# Nanobody substitutions at a helical surface of an ECF sigma factor

Target, an ECF sigma factor: MREFNYTRNDVDYYLEARHKIKRQLNIYLRDKLSSIDDNKTSNNTYTNANENNLVNKLSDYDFEKDSYALKCIEKFEEQLVDVRDRKILKFKYTYNLTIDEVAEEVCYHTRTVERRIQSFKDKLYNIMNDKDLRERA

Starting nanobody: EVQLVESGGGLVQTGDSLRLSCAASGSVLSGSINAWFRQAPGKQRELVARVDIDGSTSYADFAKVRFTISRDTAKQTVYLQMSSLRPEDTAVYYCAVVTPPGTYWGQGTQVTVSS

The predicted pose of the binder on its target:
């Protein structure tokens, strides 16, 4: 069983880059799927060569660590009850809005948005490093 | 241990619909590619459909019009909705979950389509 340790900078990294990391994981896992498909013949199963070259430079450990971090983020988002909290996370990290733009969209003061985001990061840091949760996942 | 349990197979008539389900233990469907494969007697196992991490889907040519794959990560379940079933769809259908540590398989569910 692999052991992962995440820094607070890692939390920032995964939130900021999660869609890029998802694309890298998709490429990696599509290659694994292709190796088990006895009938693979279509170009629809290939990705462009530049993306494949980038993925081939990452280790299996890196992909496992990335995969677990993305799981934690997805589960955290699913468990958010407050609709505005869900929007804050989406506008900030999926649509890449500025804090001011997010605050305008969700009708909060900028300082409130900043505090909510820091609270998300603190909770994610604890979730990602909780070894008991990792073993149950 | 990751466990996948397929259900929803059975004996149906040509033209019928079936919905296959694959229930996964834990949170294994998150951050993975989920797929349905099938294998008819005497034939090679073949991909039917997949759903990627980002939710995009891909289908074998025989399935593009008649089948729909979907995933509910909250329930950790993958579905295959099969419509307009034909005798040539008769096979054991397998759920697969492709993850960085490895690929997990269910034990399969039989679908038999009578003419």

The site lay mainly on two helical stretches of the target. One presented Leu25, Leu29, Leu33 and Ile36 among polar and basic residues and led into a loop at Asp37 to Asn39. The other presented Phe63, Glu64, Ser67 and Lys71. The nanobody's CDR loops met the helices, while its framework reached the loop. Numbering is sequential along each chain and follows no antibody scheme.

All structures and outcomes described here were computed, and remain plausible but untested predictions.

## Design 1: p.Pro101Trp

With the starting nanobody as the baseline, p.Pro101Trp kept predicted affinity about level. In CDR3, Pro101 had rested against target Glu64. Tryptophan kept that contact and extended to target Phe4, Ser67 and Tyr68, but the wider footprint brought no evident benefit, and proline stayed.

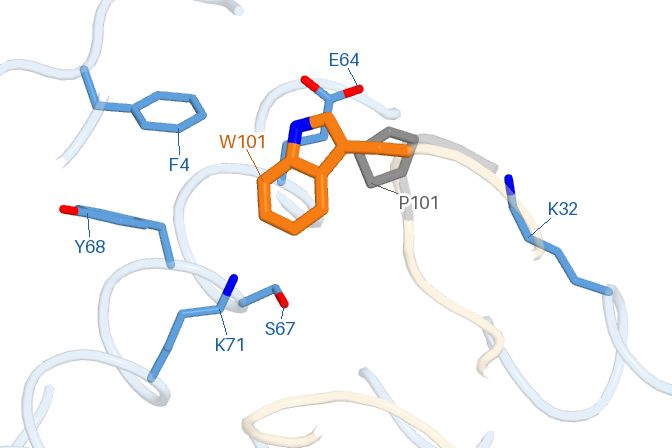
The p.Pro101Trp substitution, with the old side chain in gray, the new one in orange, and target residues including Phe4, Glu64 and Tyr68 in blue. The close-ups each come from a single predicted structure, whose polar contacts are dashed; a bond that most other predictions lack is treated as absent in the text.

## Design 2: p.Pro101Asn

With p.Pro101Asn in place, modelled binding stayed about level. Asparagine lay against target Glu64, as proline had. Three very different side chains thus fared alike, suggesting a permissive position. The starting nanobody remained the best design so far.

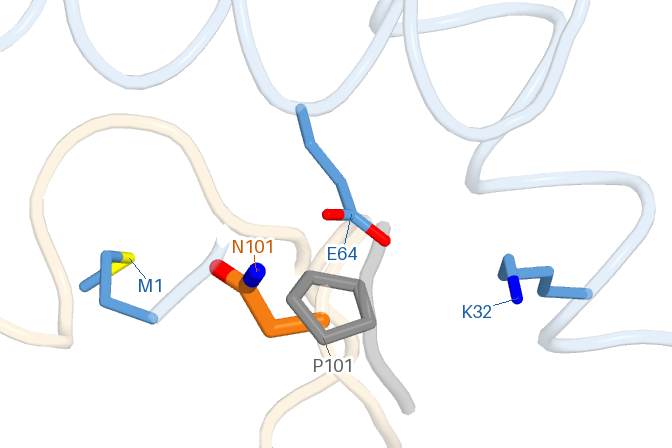
The p.Pro101Asn substitution near target Met1, Lys32 and Glu64.

## Design 3: p.Gly31Glu

What p.Gly31Glu did to predicted binding was weaken it. In CDR1, the backbone of Gly31 had hydrogen-bonded to target Ser67. Glutamate formed a salt bridge with target Lys71 instead, while CDR3 lost its packing against target Glu64 and Ser67. The ion pair apparently did not repay this rearrangement, and the substitution was dropped.

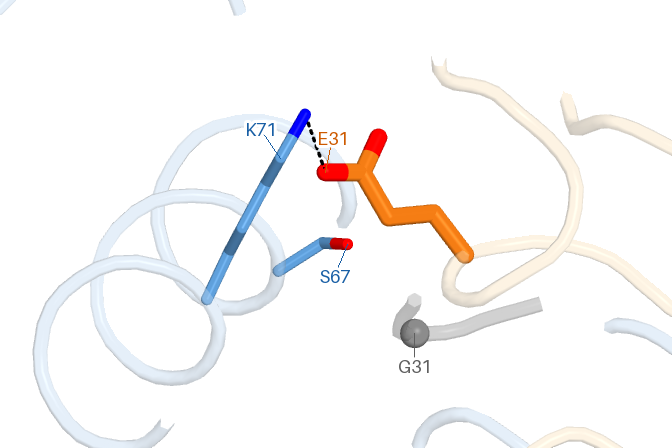
The p.Gly31Glu substitution beside target Ser67 and Lys71.

## Design 4: p.Arg50Asn + p.Gly102Ala

The predicted change in binding for p.Arg50Asn + p.Gly102Ala was an increase. In CDR2, Arg50 had touched target Leu33 but also held its positive charge close to target Arg30. Asparagine kept the leucine contact without the charge, and the binder's Leu47 settled against target Leu33 and Asp37. Ala102, in CDR3, made no lasting contact. Relief of repulsion was the likeliest explanation, although neither substitution was tested alone. This became the best design so far.

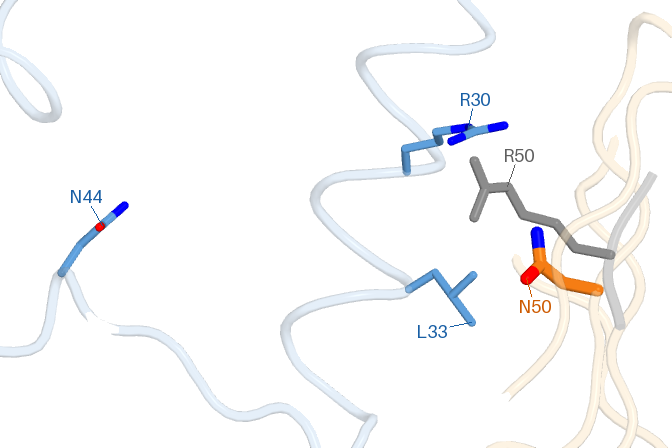
The p.Arg50Asn substitution with target Arg30, Leu33 and Asn44.

## Design 5: p.Ile33Lys + p.Ser58Arg

Against the best design so far, p.Ile33Lys + p.Ser58Arg sharply lowered predicted affinity. Ile33 of CDR1 had lain against target Leu29 and Arg30, whereas Ser58 of CDR2 had no regular partner. The variant could not be placed reliably on the target, so its contacts were unknown. Lysine might have been poorly suited to a spot between a leucine and a like charge, but the new arginine could also have contributed. Both were discarded.

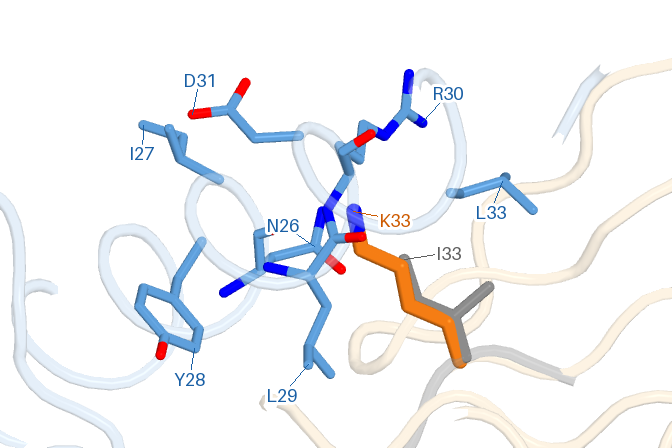
The p.Ile33Lys substitution, overlaid on the earlier design's pose, near target Leu29, Arg30 and Leu33.

## Design 6: p.Ile53Val

With p.Ile53Val in place, predicted binding fell. Ile53 of CDR2 had fitted against target Lys22, Leu25 and Asn26, with a backbone hydrogen bond to the last. Valine, one carbon smaller, only grazed this helix, and the bond from binder Ser56 to target Arg30 disappeared. The patch seemed to have been left poorly covered, and this design was set aside.

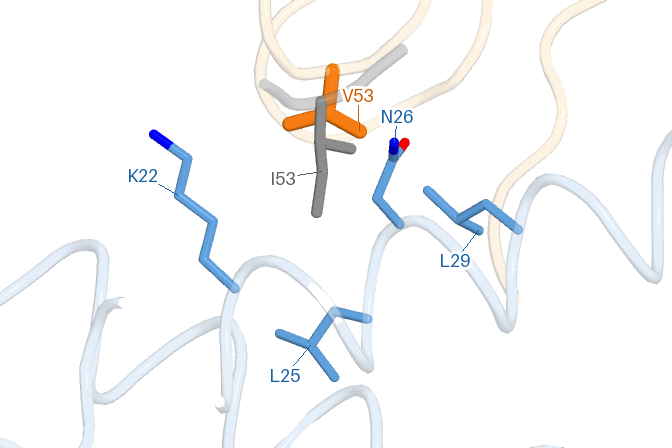
The p.Ile53Val substitution facing target Lys22, Leu25, Asn26 and Leu29.

## Design 7: p.Gly31Leu + p.Ile53Val

What p.Gly31Leu + p.Ile53Val did to modelled binding was strengthen it. Where Gly31 had only brushed the surface, leucine spanned both helical stretches, touching target Lys22, Leu25, Leu70, Lys71 and Glu74. Val53 touched target Asn26 and bonded to it through the backbone.

Because valine alone had been unfavorable, the gain pointed to Leu31. Its nonpolar side chain probably suited the target leucines and the hydrocarbon stems of the charged residues around them. Both substitutions were carried forward.

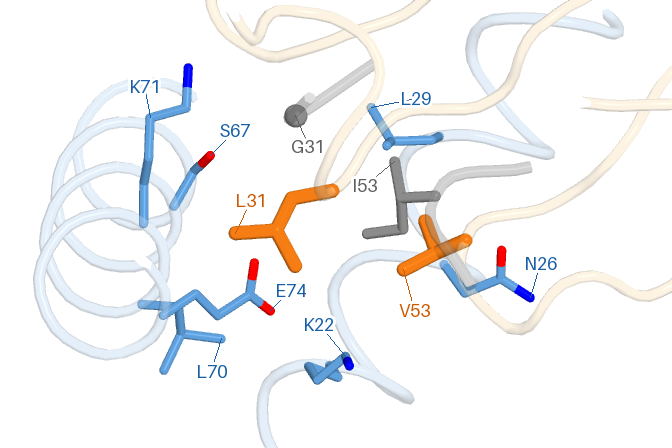
The p.Gly31Leu + p.Ile53Val substitutions among target Lys22, Asn26, Leu70, Lys71 and Glu74.

## Design 8: p.Leu31Ile + p.Pro100Asn

For p.Leu31Ile + p.Pro100Asn, the computed change in binding was a decrease. Isoleucine, which branches closer to the backbone, touched target Ser67 and Lys71 but lost Leu25 and Leu70. In CDR3, Asn100 hydrogen-bonded to target Tyr28 but gave up proline's contacts with Leu25, Leu29, Glu64 and Ser67. Either loss of packing could have mattered, and neither substitution was kept.

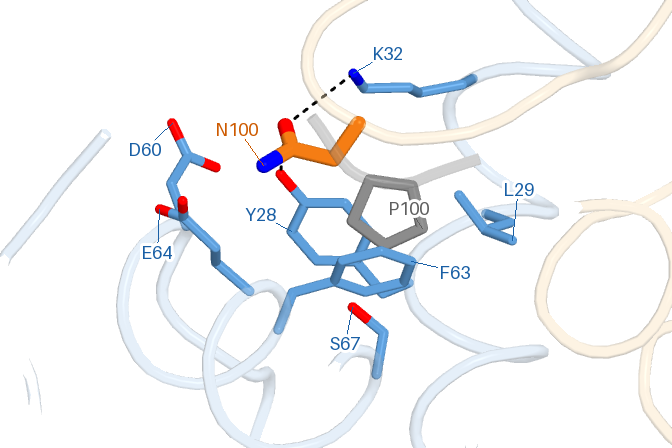
The p.Pro100Asn substitution near target Tyr28, Leu29, Phe63 and Glu64.

## Design 9: p.Pro100Ala

Relative to the best design so far, p.Pro100Ala raised predicted affinity. Alanine covered less of the target than proline, retaining Phe63 and Glu64. However, the backbones of binder Thr99 and Ala100 now hydrogen-bonded to target Lys32, and that of binder Ser27 to target Lys71. The starting nanobody had made the Lys32 bonds with proline present, so the smaller, less constrained residue may simply have helped the loop recover them. Ala100 was retained.

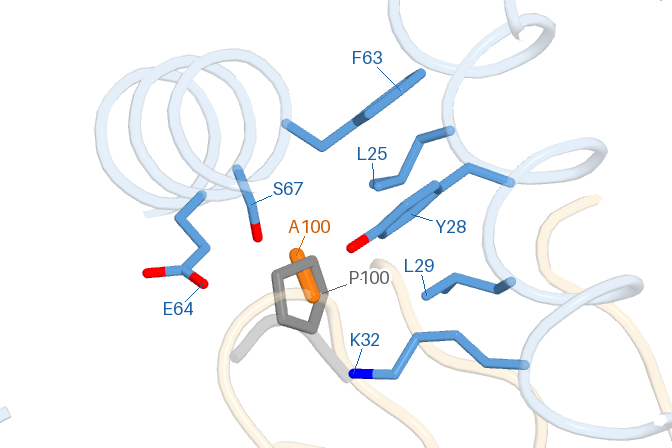
The p.Pro100Ala substitution with target Lys32, Phe63 and Glu64.

## Design 10: p.Leu31Glu + p.Ala102Arg

With p.Leu31Glu + p.Ala102Arg in place, predicted binding fell steeply. Glu31 still touched target Leu70 and Lys71, but lost Lys22 and Leu25 and brought its negative charge close to target Glu74. Arg102, like alanine, merely skimmed target Lys32. Lost packing and repulsion at binder position 31 were the more evident liabilities, though the pairing prevented a firm assignment. Both were rejected.

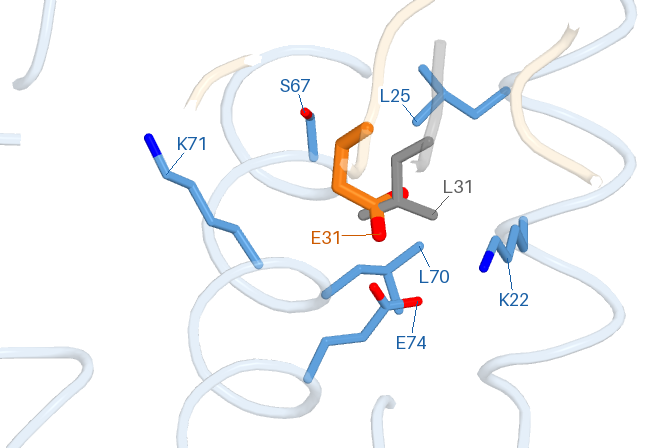
The p.Leu31Glu substitution among target Leu25, Leu70, Lys71 and Glu74.

## Design 11: p.Ser32Met + p.Ile33Leu

The effect of p.Ser32Met + p.Ile33Leu was to weaken expected binding. In CDR1, Met32 hardly reached target Leu29, much like serine, while the new leucine kept target Leu29 and Arg30 and added target Leu33. Nearby, binder Ser30 lost its hydrogen bond to target Glu74, and binder Leu31 left target Leu25. The pair may have shifted the loop, and it was not adopted.

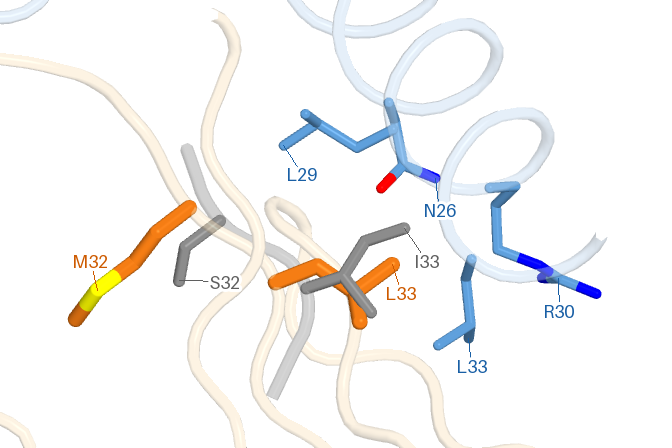
The p.Ser32Met + p.Ile33Leu substitutions beside target Asn26, Leu29, Arg30 and Leu33.

## Design 12: p.Val53Ile + p.Thr103Ile

The predicted change in binding for p.Val53Ile + p.Thr103Ile was negligible. Ile53 added contacts with target Leu25 and Leu29, and Ile103 of CDR3 leaned on target Lys32 and Ile36, which threonine had only brushed. Binder Leu31, however, lost target Leu25, hinting that positions 31 and 53 shared one patch. The best design so far kept its valine and threonine.

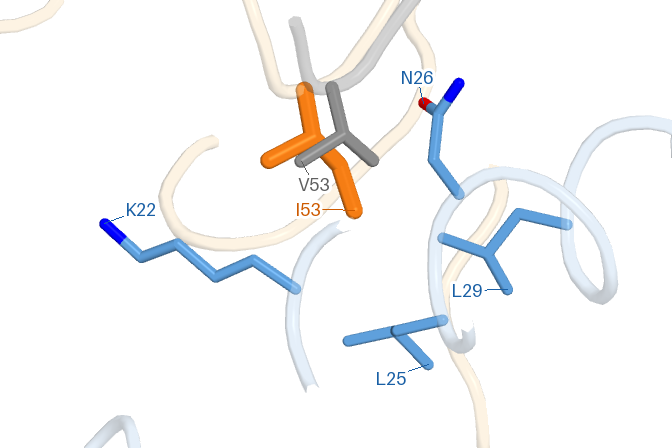
The p.Val53Ile substitution facing target Lys22, Leu25, Asn26 and Leu29.

## Design 13: p.Tyr59Trp

Compared with the best design so far, p.Tyr59Trp kept predicted affinity near baseline. Neither aromatic residue at this CDR2 position made sustained contact with the target. A backbone hydrogen bond appeared between binder Arg45 and target Asp38 without evident advantage, and tyrosine stayed.

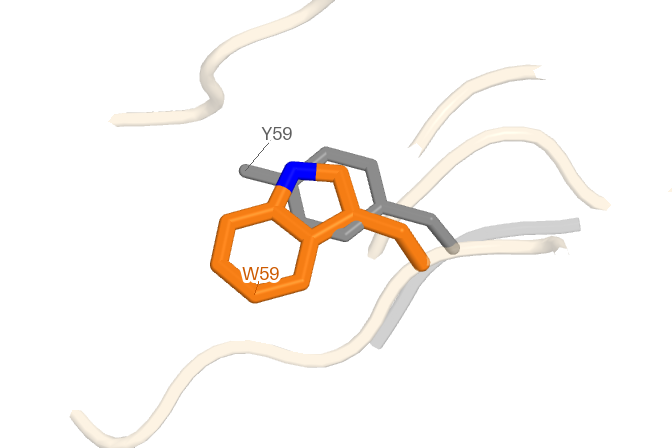
The p.Tyr59Trp substitution, with no target residue near enough to be drawn.

## Design 14: p.Ala35Trp + p.Asp54Ser

With p.Ala35Trp + p.Asp54Ser in place, modelled binding fell. Trp35 of CDR1 pressed on target Leu33, which alanine had scarcely reached, but framework Phe37 lost target Ile36 and Asp37. Position 54 of CDR2 remained marginal to target Asn26. The bulky indole may have displaced the framework, although an effect of removing the aspartate could not be excluded. The pair was dropped.

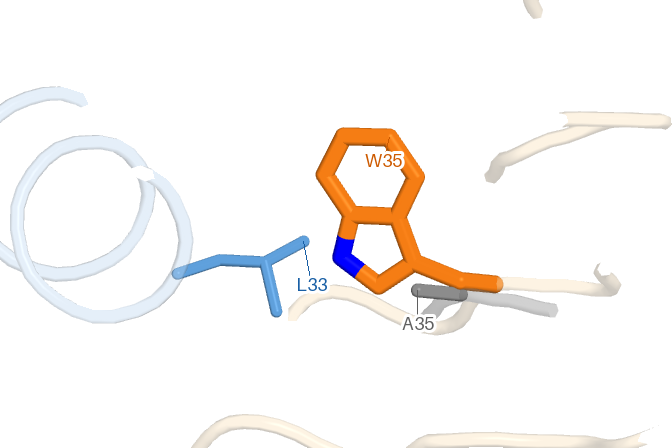
The p.Ala35Trp substitution beside target Leu33.

## Design 15: p.Val28Trp

What p.Val28Trp did to predicted binding was leave it much as it was. Val28 of CDR1 had grazed target Lys71. Tryptophan lay against target Ser67 and Lys71, but the backbone bond from binder Ser27 to that lysine was lost. Gain and loss may have cancelled, and valine remained.

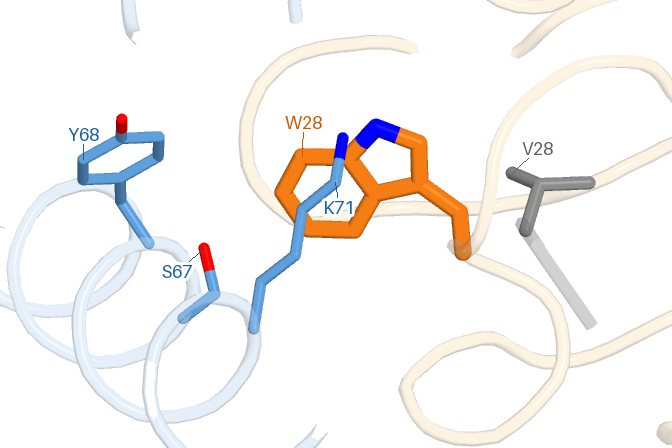
The p.Val28Trp substitution near target Ser67, Tyr68 and Lys71.

## Design 16: p.Ser58Phe

For p.Ser58Phe, there was essentially no computed change in binding. Ser58 of CDR2 had lacked a stable partner, whereas phenylalanine reached target Asn43. This polar residue outside the main site probably offered an aromatic ring little, and the substitution was not kept.

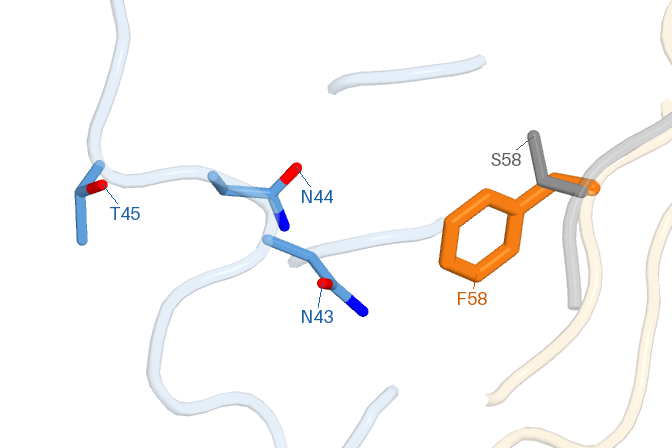
The p.Ser58Phe substitution near target Asn43, Asn44 and Thr45.

## The resulting nanobody

The best design overall was design 9, carrying p.Gly31Leu + p.Arg50Asn + p.Ile53Val + p.Pro100Ala + p.Gly102Ala. It was predicted to bind far better than the starting nanobody, and its interface was modelled with confidence.

Final sequence: EVQLVESGGGLVQTGDSLRLSCAASGSVLSLSINAWFRQAPGKQRELVANVDVDGSTSYADFAKVRFTISRDTAKQTVYLQMSSLRPEDTAVYYCAVVTAPATYWGQGTQVTVSS

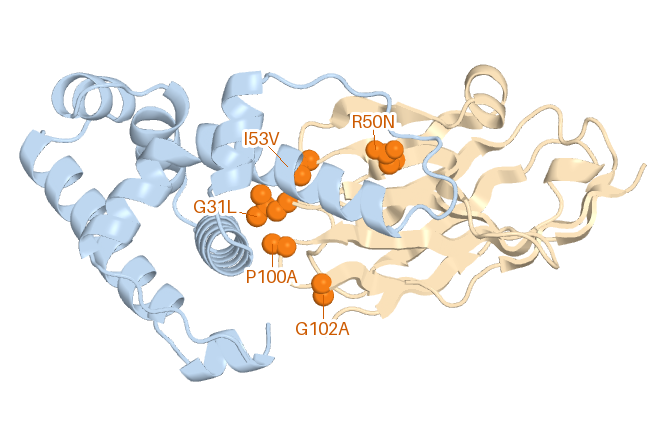
The final complex, with the target in pale blue, the nanobody in pale orange, and side chains that differ from the start as orange spheres.

## What this target wants from a binder

The predictions favored leucine at binder position 31, bridging target Leu25 and Leu70, and a small alanine at position 100, with the CDR3 backbone bonded to target Lys32. Near target Arg30 they favored neutral Asn50 over arginine, a change tested only together with Ala102, while binder Asp52 supplied a salt bridge and Ser56 a hydrogen bond.

The favored interface also kept nonpolar binder Ile33 on target Leu29 and Arg30, and hydrogen bonds from CDR1 to target Lys71 and Glu74. Framework Phe37, Leu47 and Trp105 covered the target from Leu33 to Asp37. At binder position 53, isoleucine was preferred while position 31 was glycine, but valine appeared sufficient alongside Leu31.

The predictions argued against glutamate at binder position 31 and, on the evidence of paired substitutions, against positive charge near target Arg30, replacement of binder Ile33, and bulk at position 35. Larger aromatic residues at binder positions 28, 58, 59 and 101 brought no predicted gain, even where they touched more of the target.